# An antibody Fv against a Flavobacterium DUF4296 protein

The target is a DUF4296 domain-containing protein from Flavobacterium. Its site spans helices and nearby loops, where small hydrophobic patches lie among charged side chains.

Target sequence: MKKALFVLAALMVLVSCKEDSTVKAPKKPIDRAVMIAIYYDLALLEASKYQMLSKTEYQKTTPKAFIFKKYKIDSVQFAQNNQFYAASIEDYKAMFQEVEKRLQTRSNQMDTLIKRKQEALKKKAKHKRNDKTESKAEALAQ

Starting antibody: VH: QVQLVQSGAEVKKPGASVKVSCKAFGYIFRDSYIHWVRQAPGQGLEWVGWIHPKYGATRYAQKFQGRVTMTRDTSISTAYMELSRLRSDDTAVYYCARAPPTGDWGLDSWGQGTMVTVSS VL: DIQMTQSPSSVSASVGDRVTIACQASQYIDYYLNWYQQRPGKAPQLLIYKADTLESGVPSRFSGSGSGTDFTLTINSLQPEDFATYYCQQSYSSPYTFGGGTKLEIK

Here is the predicted structure of the unmutated complex.
Amino acid sequence: MKKALFVLAALMVLVSCKEDSTVKAPKKPIDRAVMIAIYYDLALLEASKYQMLSKTEYQKTTPKAFIFKKYKIDSVQFAQNNQFYAASIEDYKAMFQEVEKRLQTRSNQMDTLIKRKQEALKKKAKHKRNDKTESKAEALAQ
Amino acid sequence: QVQLVQSGAEVKKPGASVKVSCKAFGYIFRDSYIHWVRQAPGQGLEWVGWIHPKYGATRYAQKFQGRVTMTRDTSISTAYMELSRLRSDDTAVYYCARAPPTGDWGLDSWGQGTMVTVSS
Amino acid sequence: DIQMTQSPSSVSASVGDRVTIACQASQYIDYYLNWYQQRPGKAPQLLIYKADTLESGVPSRFSGSGSGTDFTLTINSLQPEDFATYYCQQSYSSPYTFGGGTKLEIK
Repeated sequence: MKKALFVLAALMVLVSCKEDSTVKAPKKPIDRAVMIAIYYDLALLEASKYQMLSKTEYQKTTPKAFIFKKYKIDSVQFAQNNQFYAASIEDYKAMFQEVEKRLQTRSNQMDTLIKRKQEALKKKAKHKRNDKTESKAEALAQ
Repeated sequence: QVQLVQSGAEVKKPGASVKVSCKAFGYIFRDSYIHWVRQAPGQGLEWVGWIHPKYGATRYAQKFQGRVTMTRDTSISTAYMELSRLRSDDTAVYYCARAPPTGDWGLDSWGQGTMVTVSS
Repeated sequence: DIQMTQSPSSVSASVGDRVTIACQASQYIDYYLNWYQQRPGKAPQLLIYKADTLESGVPSRFSGSGSGTDFTLTINSLQPEDFATYYCQQSYSSPYTFGGGTKLEIK
């Protein structure tokens, strides 16, 4: 999560943070809600690359290329839209506050799922311990 | 108190143009998108487009592309929508509405509406 | 374009009743769904944005739920001022389409 936010912050630093009244609308506009979804997906996918087991599969598809294919956009379109939204500092902050909120919500949901899986595994382990002789015989029959 | 006040009703012939104004009060006009939504008599709501007053950037629904122009004058906190080559099925009440500065895109303040009648 | 389908198109109810209005998007819209109330002869008014967040000043008898494609507006304990037409609107992808409306009538 932290590293994905740093990558997004680095992208914003490369784009001027000052408000600029001469910034033009992008040729192919991306809706604000969709742009937030793109930022969220980029952040989530960047965070998961540090936990991926297969470096070879990850090297075949960068996070940007995967996300751009998902949303049917190209790098020029994304850059123009990022510059347009970045020109309004207060709105840009609000967009990334929404991204952070979504990341926190996902983290909380994942924590809940992990706890449920751990409790299910404990229950399954109790059943295995109580029925270990019977379960081995039944597994071979099945 | 956010308020949007629109220009008065218009009667037009087919092929003419109409320009509706929307004057904003009670907030920083340049910071919030203005959307235009229309409603034909007895019908539902139809999104026409938006303008961002600070940048002048616009987006139009495709069915209006080439016929609609949205502009603004930030010095008098006023947005405009001009619709050209009017047809009888353009008869509707035209609303302007404000999106919040954060861009959550709920239209939280609406003008009173401007009836545009296109009669043959 | 994303089609928004409201159901029912009309409903008759009495003061004090609970009413539920459904709105379905033809594509995924996350939670970018707004609800509006329109009284006869008046402009629409925002009730709910982001699927479940009440606009300031809206009574708590109104509530919204849903995400993805299926959304619900619920009005608990109807009041006389609630008899109006209700519209959903997606704000995920332009054009920001509205549902066809649900007319709530007094029985």

All structures and outcomes here are computed predictions, untested by experiment. Residues are numbered sequentially along each chain, and the antibody's are marked heavy or light.

## Light CDR1, light CDR3 and heavy CDR2

What happens with phenylalanine in place of light Tyr32 and glycine in place of light Tyr92? The first tyrosine rests against target Ala33 and Arg102, hydrogen bonding to the arginine, while the second contacts target Val34.

Predicted binding is reduced relative to the start, and the variant has no reliable pose. Losing a ring at light position 92 may be the cost, though the mutations are not separated.

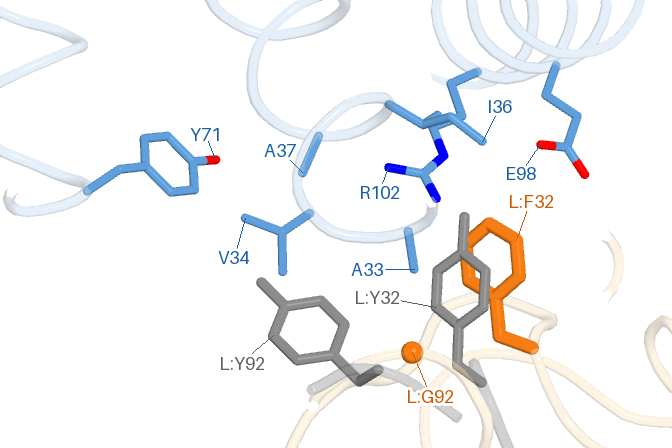
Phenylalanine and glycine in place of light Tyr32 and Tyr92 near target Ala33, Val34 and Arg102, with old side chains gray, new ones orange and target residues blue. In every panel, a dashed line is a polar contact in that particular model; the text follows the consensus of the predictions, so the two can differ.

Heavy Arg59 forms a salt bridge with target Asp31. What does glycine in its place do?

Predicted affinity falls, and the binding geometry becomes uncertain. Glycine cannot pair with the target's carboxylate, which suggests that this bridge matters.

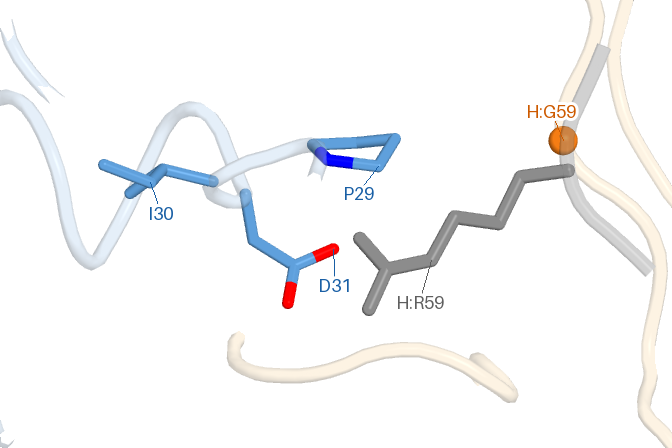
Glycine in place of heavy Arg59, near target Pro29 and Asp31.

How does isoleucine fare in place of light Ser93, which only grazes target Asp31?

The variant is predicted to bind better and becomes the current lead. The isoleucine meets target Val34, and light Tyr92 gains contact with target Ala33. A branched hydrocarbon probably covers this nonpolar patch better than a small polar serine.

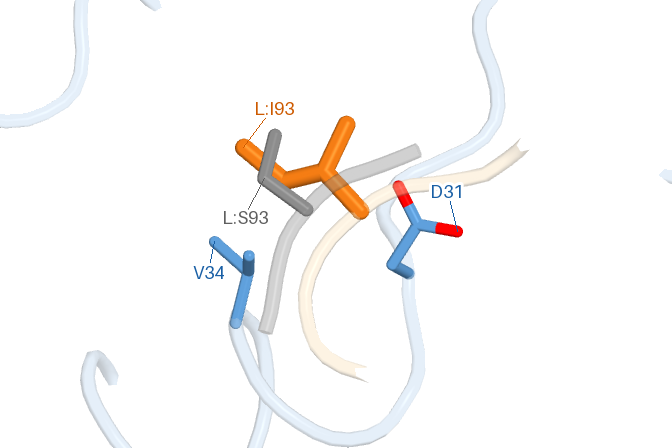
Isoleucine in place of light Ser93, beside target Asp31 and Val34.

What follows from leucine in place of heavy Lys54 and valine in place of light Tyr92? In the current lead, the lysine brushes target Ala87 and the tyrosine covers target Ala33 and Val34.

Predicted binding is greatly reduced, with no dependable pose. Valine may be too short to span the patch, although removing the lysine could also contribute.

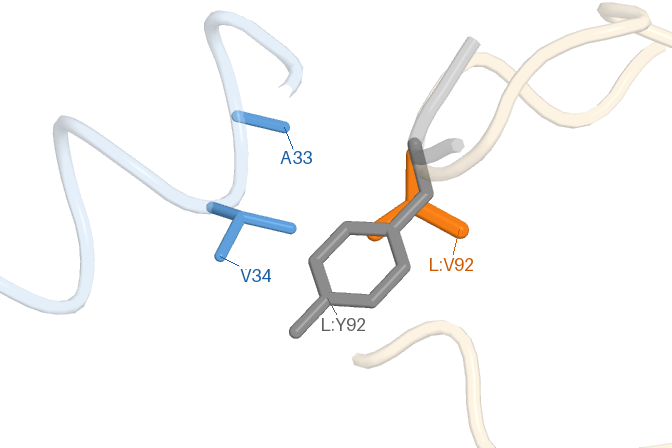
Valine in place of light Tyr92, beside target Ala33 and Val34.

## Heavy CDR3 and the light-chain loops

The backbone of heavy Gly103 hydrogen bonds to target Arg32. What comes of putting aspartate in place of this glycine?

Predicted affinity falls sharply. No trustworthy contacts are available to explain it, but a new negative charge beside heavy Asp104 might distort the loop.

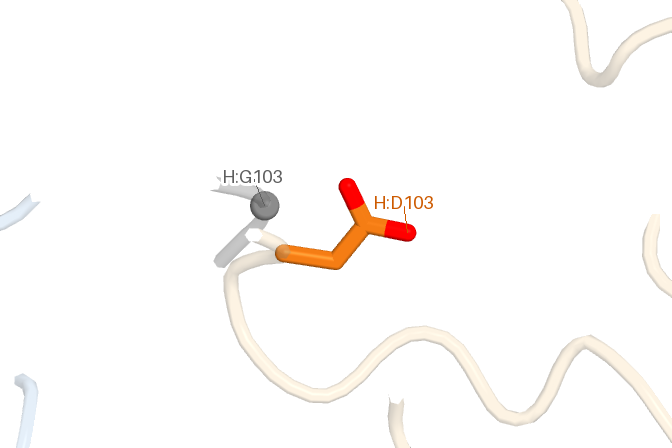
Aspartate in place of heavy Gly103.

What about isoleucine in place of light Tyr32 and histidine in place of light Lys50? The tyrosine touches target Ala33 and hydrogen bonds to target Arg102. The lysine forms a salt bridge with target Glu98, near the like charge of target Lys101.

This variant is predicted to bind worse. Isoleucine keeps the alanine contact without the hydrogen bond, and histidine scarcely reaches the glutamate. Since histidine is mostly neutral, the lost salt bridge is a plausible cause, as is the missing tyrosine ring.

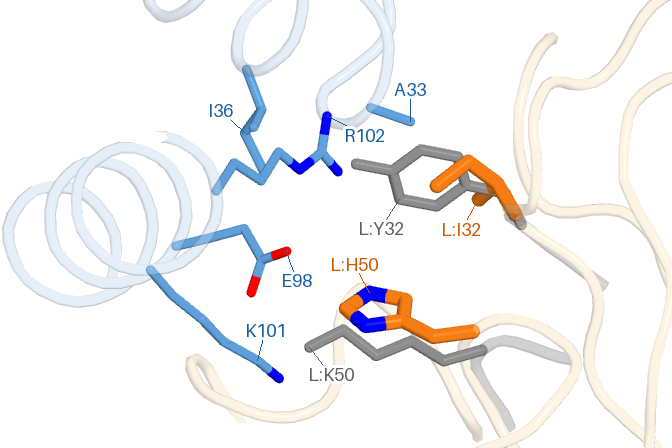
Isoleucine and histidine in place of light Tyr32 and Lys50, near target Ala33, Glu98 and Arg102.

What results from phenylalanine in place of light Tyr32 and tryptophan in place of light Tyr92? Both tyrosines touch target Ala33; the first also bonds to target Arg102, and the second contacts target Val34.

Predicted binding is greatly improved, and both mutations enter the current lead. Tryptophan covers target Ala33 and Val34 and extends to Ala37, while phenylalanine stays on target Ala33. Broader nonpolar contact probably outweighs the lost hydrogen bonds, from light position 32 to target Arg102 and from heavy Gly103 to target Arg32. Neither mutation is tested alone.

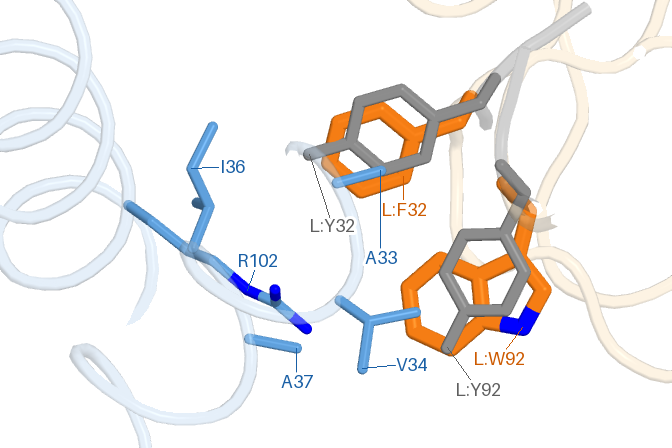
Phenylalanine and tryptophan in place of light Tyr32 and Tyr92, near target Ala33, Val34, Ala37 and Arg102.

Heavy Asp104 makes only glancing contact with target Arg32. How does isoleucine do in its place?

Predicted binding is essentially unchanged, so the aspartate stays. Isoleucine lies against target Glu98, where a hydrocarbon presumably gains little from a charged partner.

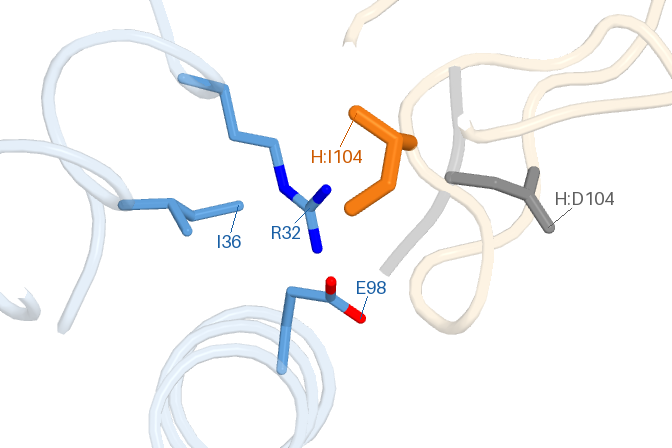
Isoleucine in place of heavy Asp104, near target Arg32 and Glu98.

## Around target Glu98 and Arg102

Light Lys50 lies against target Glu98 and pairs with its charge. What is the effect of tryptophan in place of this lysine?

The variant is predicted to bind far worse and cannot be placed with confidence. This single mutation suggests that the position needs a positive charge, a slender side chain or both.

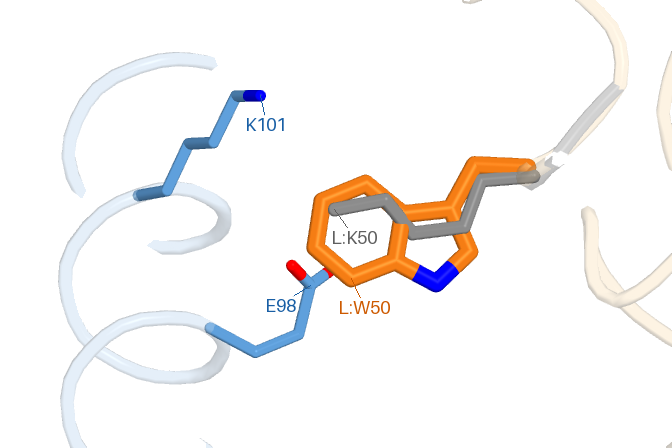
Tryptophan in place of light Lys50, laid onto the earlier design's pose near target Glu98 and Lys101.

What do glutamate in place of light Asp30 and proline in place of light Tyr31 bring? The aspartate forms a salt bridge with target Arg102, and the tyrosine leans on that arginine while hydrogen bonding to target Glu98.

Predicted affinity falls steeply, and no convincing pose emerges. Glutamate keeps the charge but may misplace it, while proline removes the phenol ring and may bend the loop.

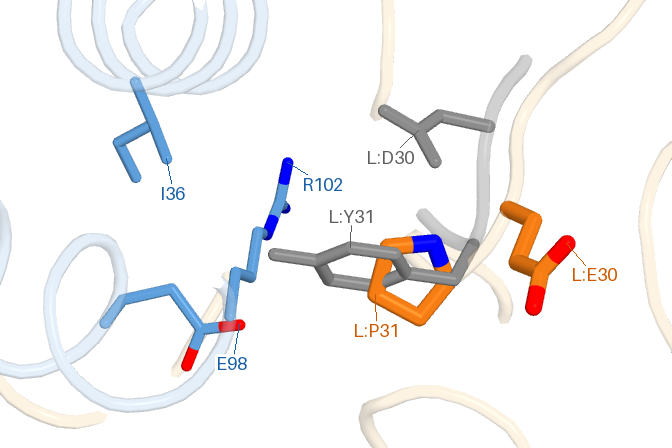
Glutamate and proline in place of light Asp30 and Tyr31, near target Glu98 and Arg102.

How does the antibody respond to glycine in place of both heavy Asp31 and light Asp30? The former skims target Glu90, and the latter pairs with target Arg102.

Predicted binding is much reduced, leaving the pose unresolved. The missing salt bridge is a likely contributor, though either glycine could also loosen its loop.

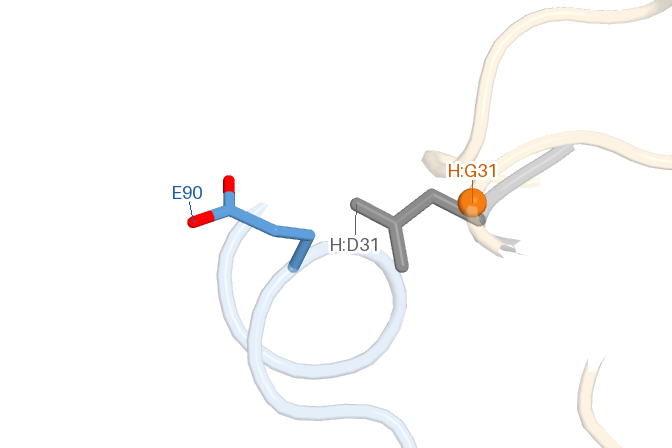
Glycine in place of heavy Asp31, laid onto the earlier design's pose near target Glu90.

What changes with tryptophan in place of light Tyr31 and proline in place of light Lys50? Both original residues engage target Glu98, and the tyrosine also contacts target Arg102.

Predicted affinity falls. Tryptophan hydrogen bonds to target Glu98 and touches target Tyr40 and Arg102. The proline backbone bonds to target Arg102, and light Thr53 to target Lys101. These gains apparently fail to repay the salt bridges lost at light positions 30 and 50.

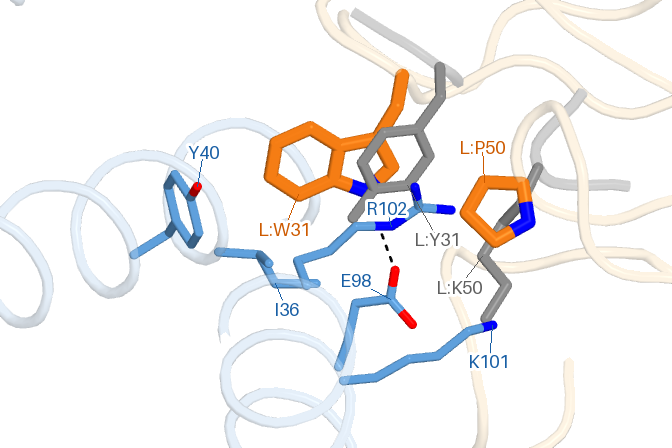
Tryptophan and proline in place of light Tyr31 and Lys50, near target Tyr40, Glu98, Lys101 and Arg102.

## The patches at target Phe84 and Ala33

Where do valine in place of heavy Ala57 and serine in place of heavy Gly103 take the design? The alanine contacts target Phe84, and the glycine now hardly meets target Arg32.

Predicted affinity rises, and both mutations join the current lead. Valine reaches target Ala25 as well as Phe84, while serine has no lasting target contact. The added hydrophobic packing is a plausible explanation, but serine could help indirectly by shaping its loop.

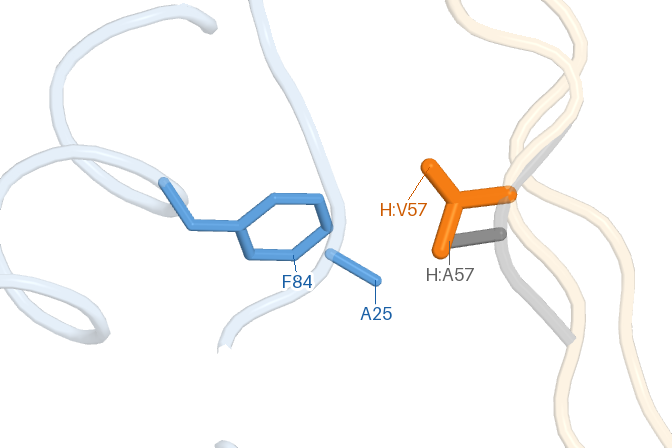
Valine in place of heavy Ala57, beside target Ala25 and Phe84.

What happens with alanine in place of heavy Val57 and tyrosine in place of light Trp92? The valine contacts target Ala25 and Phe84, and the tryptophan covers target Ala33, Val34 and Ala37.

Predicted binding is reduced, so the current lead stands. The smaller residues lose target Ala25 and Ala37 while keeping their other partners. This supports the value of the extra reach without showing which position matters more.

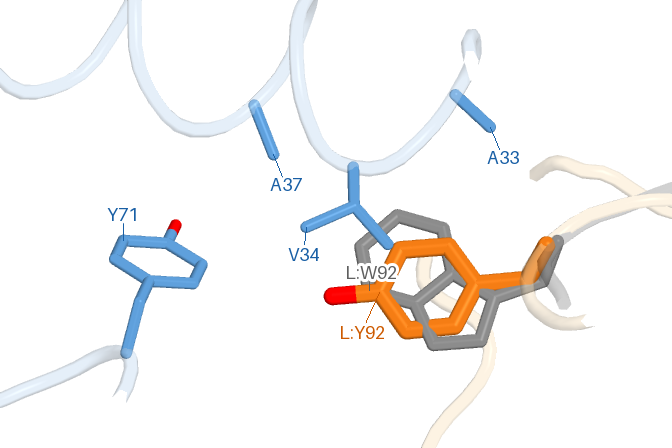
Tyrosine in place of light Trp92, near target Ala33, Val34 and Ala37.

## The whole interface

The best design carries heavy Val57 and Ser103 with light Phe32, Trp92 and Ile93. It is predicted to bind far better than the start, with moderate confidence in the modelled interface.

Final antibody: VH: QVQLVQSGAEVKKPGASVKVSCKAFGYIFRDSYIHWVRQAPGQGLEWVGWIHPKYGVTRYAQKFQGRVTMTRDTSISTAYMELSRLRSDDTAVYYCARAPPTSDWGLDSWGQGTMVTVSS VL: DIQMTQSPSSVSASVGDRVTIACQASQYIDYFLNWYQQRPGKAPQLLIYKADTLESGVPSRFSGSGSGTDFTLTINSLQPEDFATYYCQQSWISPYTFGGGTKLEIK

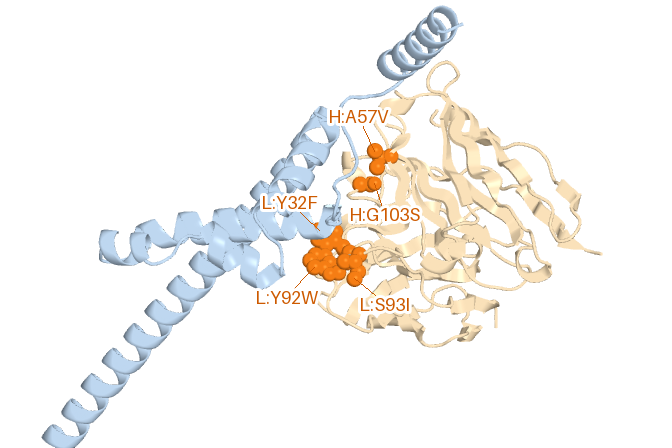
The final complex, with the target pale blue, the antibody pale orange and side chains that differ from the start as orange spheres.

The predictions favor broad hydrophobic cover of target Ala33, Val34, Ile36 and Ala37, using aromatic rings at light positions 32 and 92, with isoleucine alongside at 93. Valine at heavy position 57 appears to suit target Ala25 and Phe84. Heavy Tyr55 and Trp105, never varied, add packing against target Ala87 and Arg32 respectively.

Around these patches, the predictions favor complementary charges: heavy Arg59 with target Asp31, light Lys50 with target Glu98, and light Asp30 with target Arg102, with light Tyr31 touching both of the latter target residues. They disfavor variants that break these pairs, shrink light position 92, put proline at light position 31 or 50, or add an acid at heavy position 103.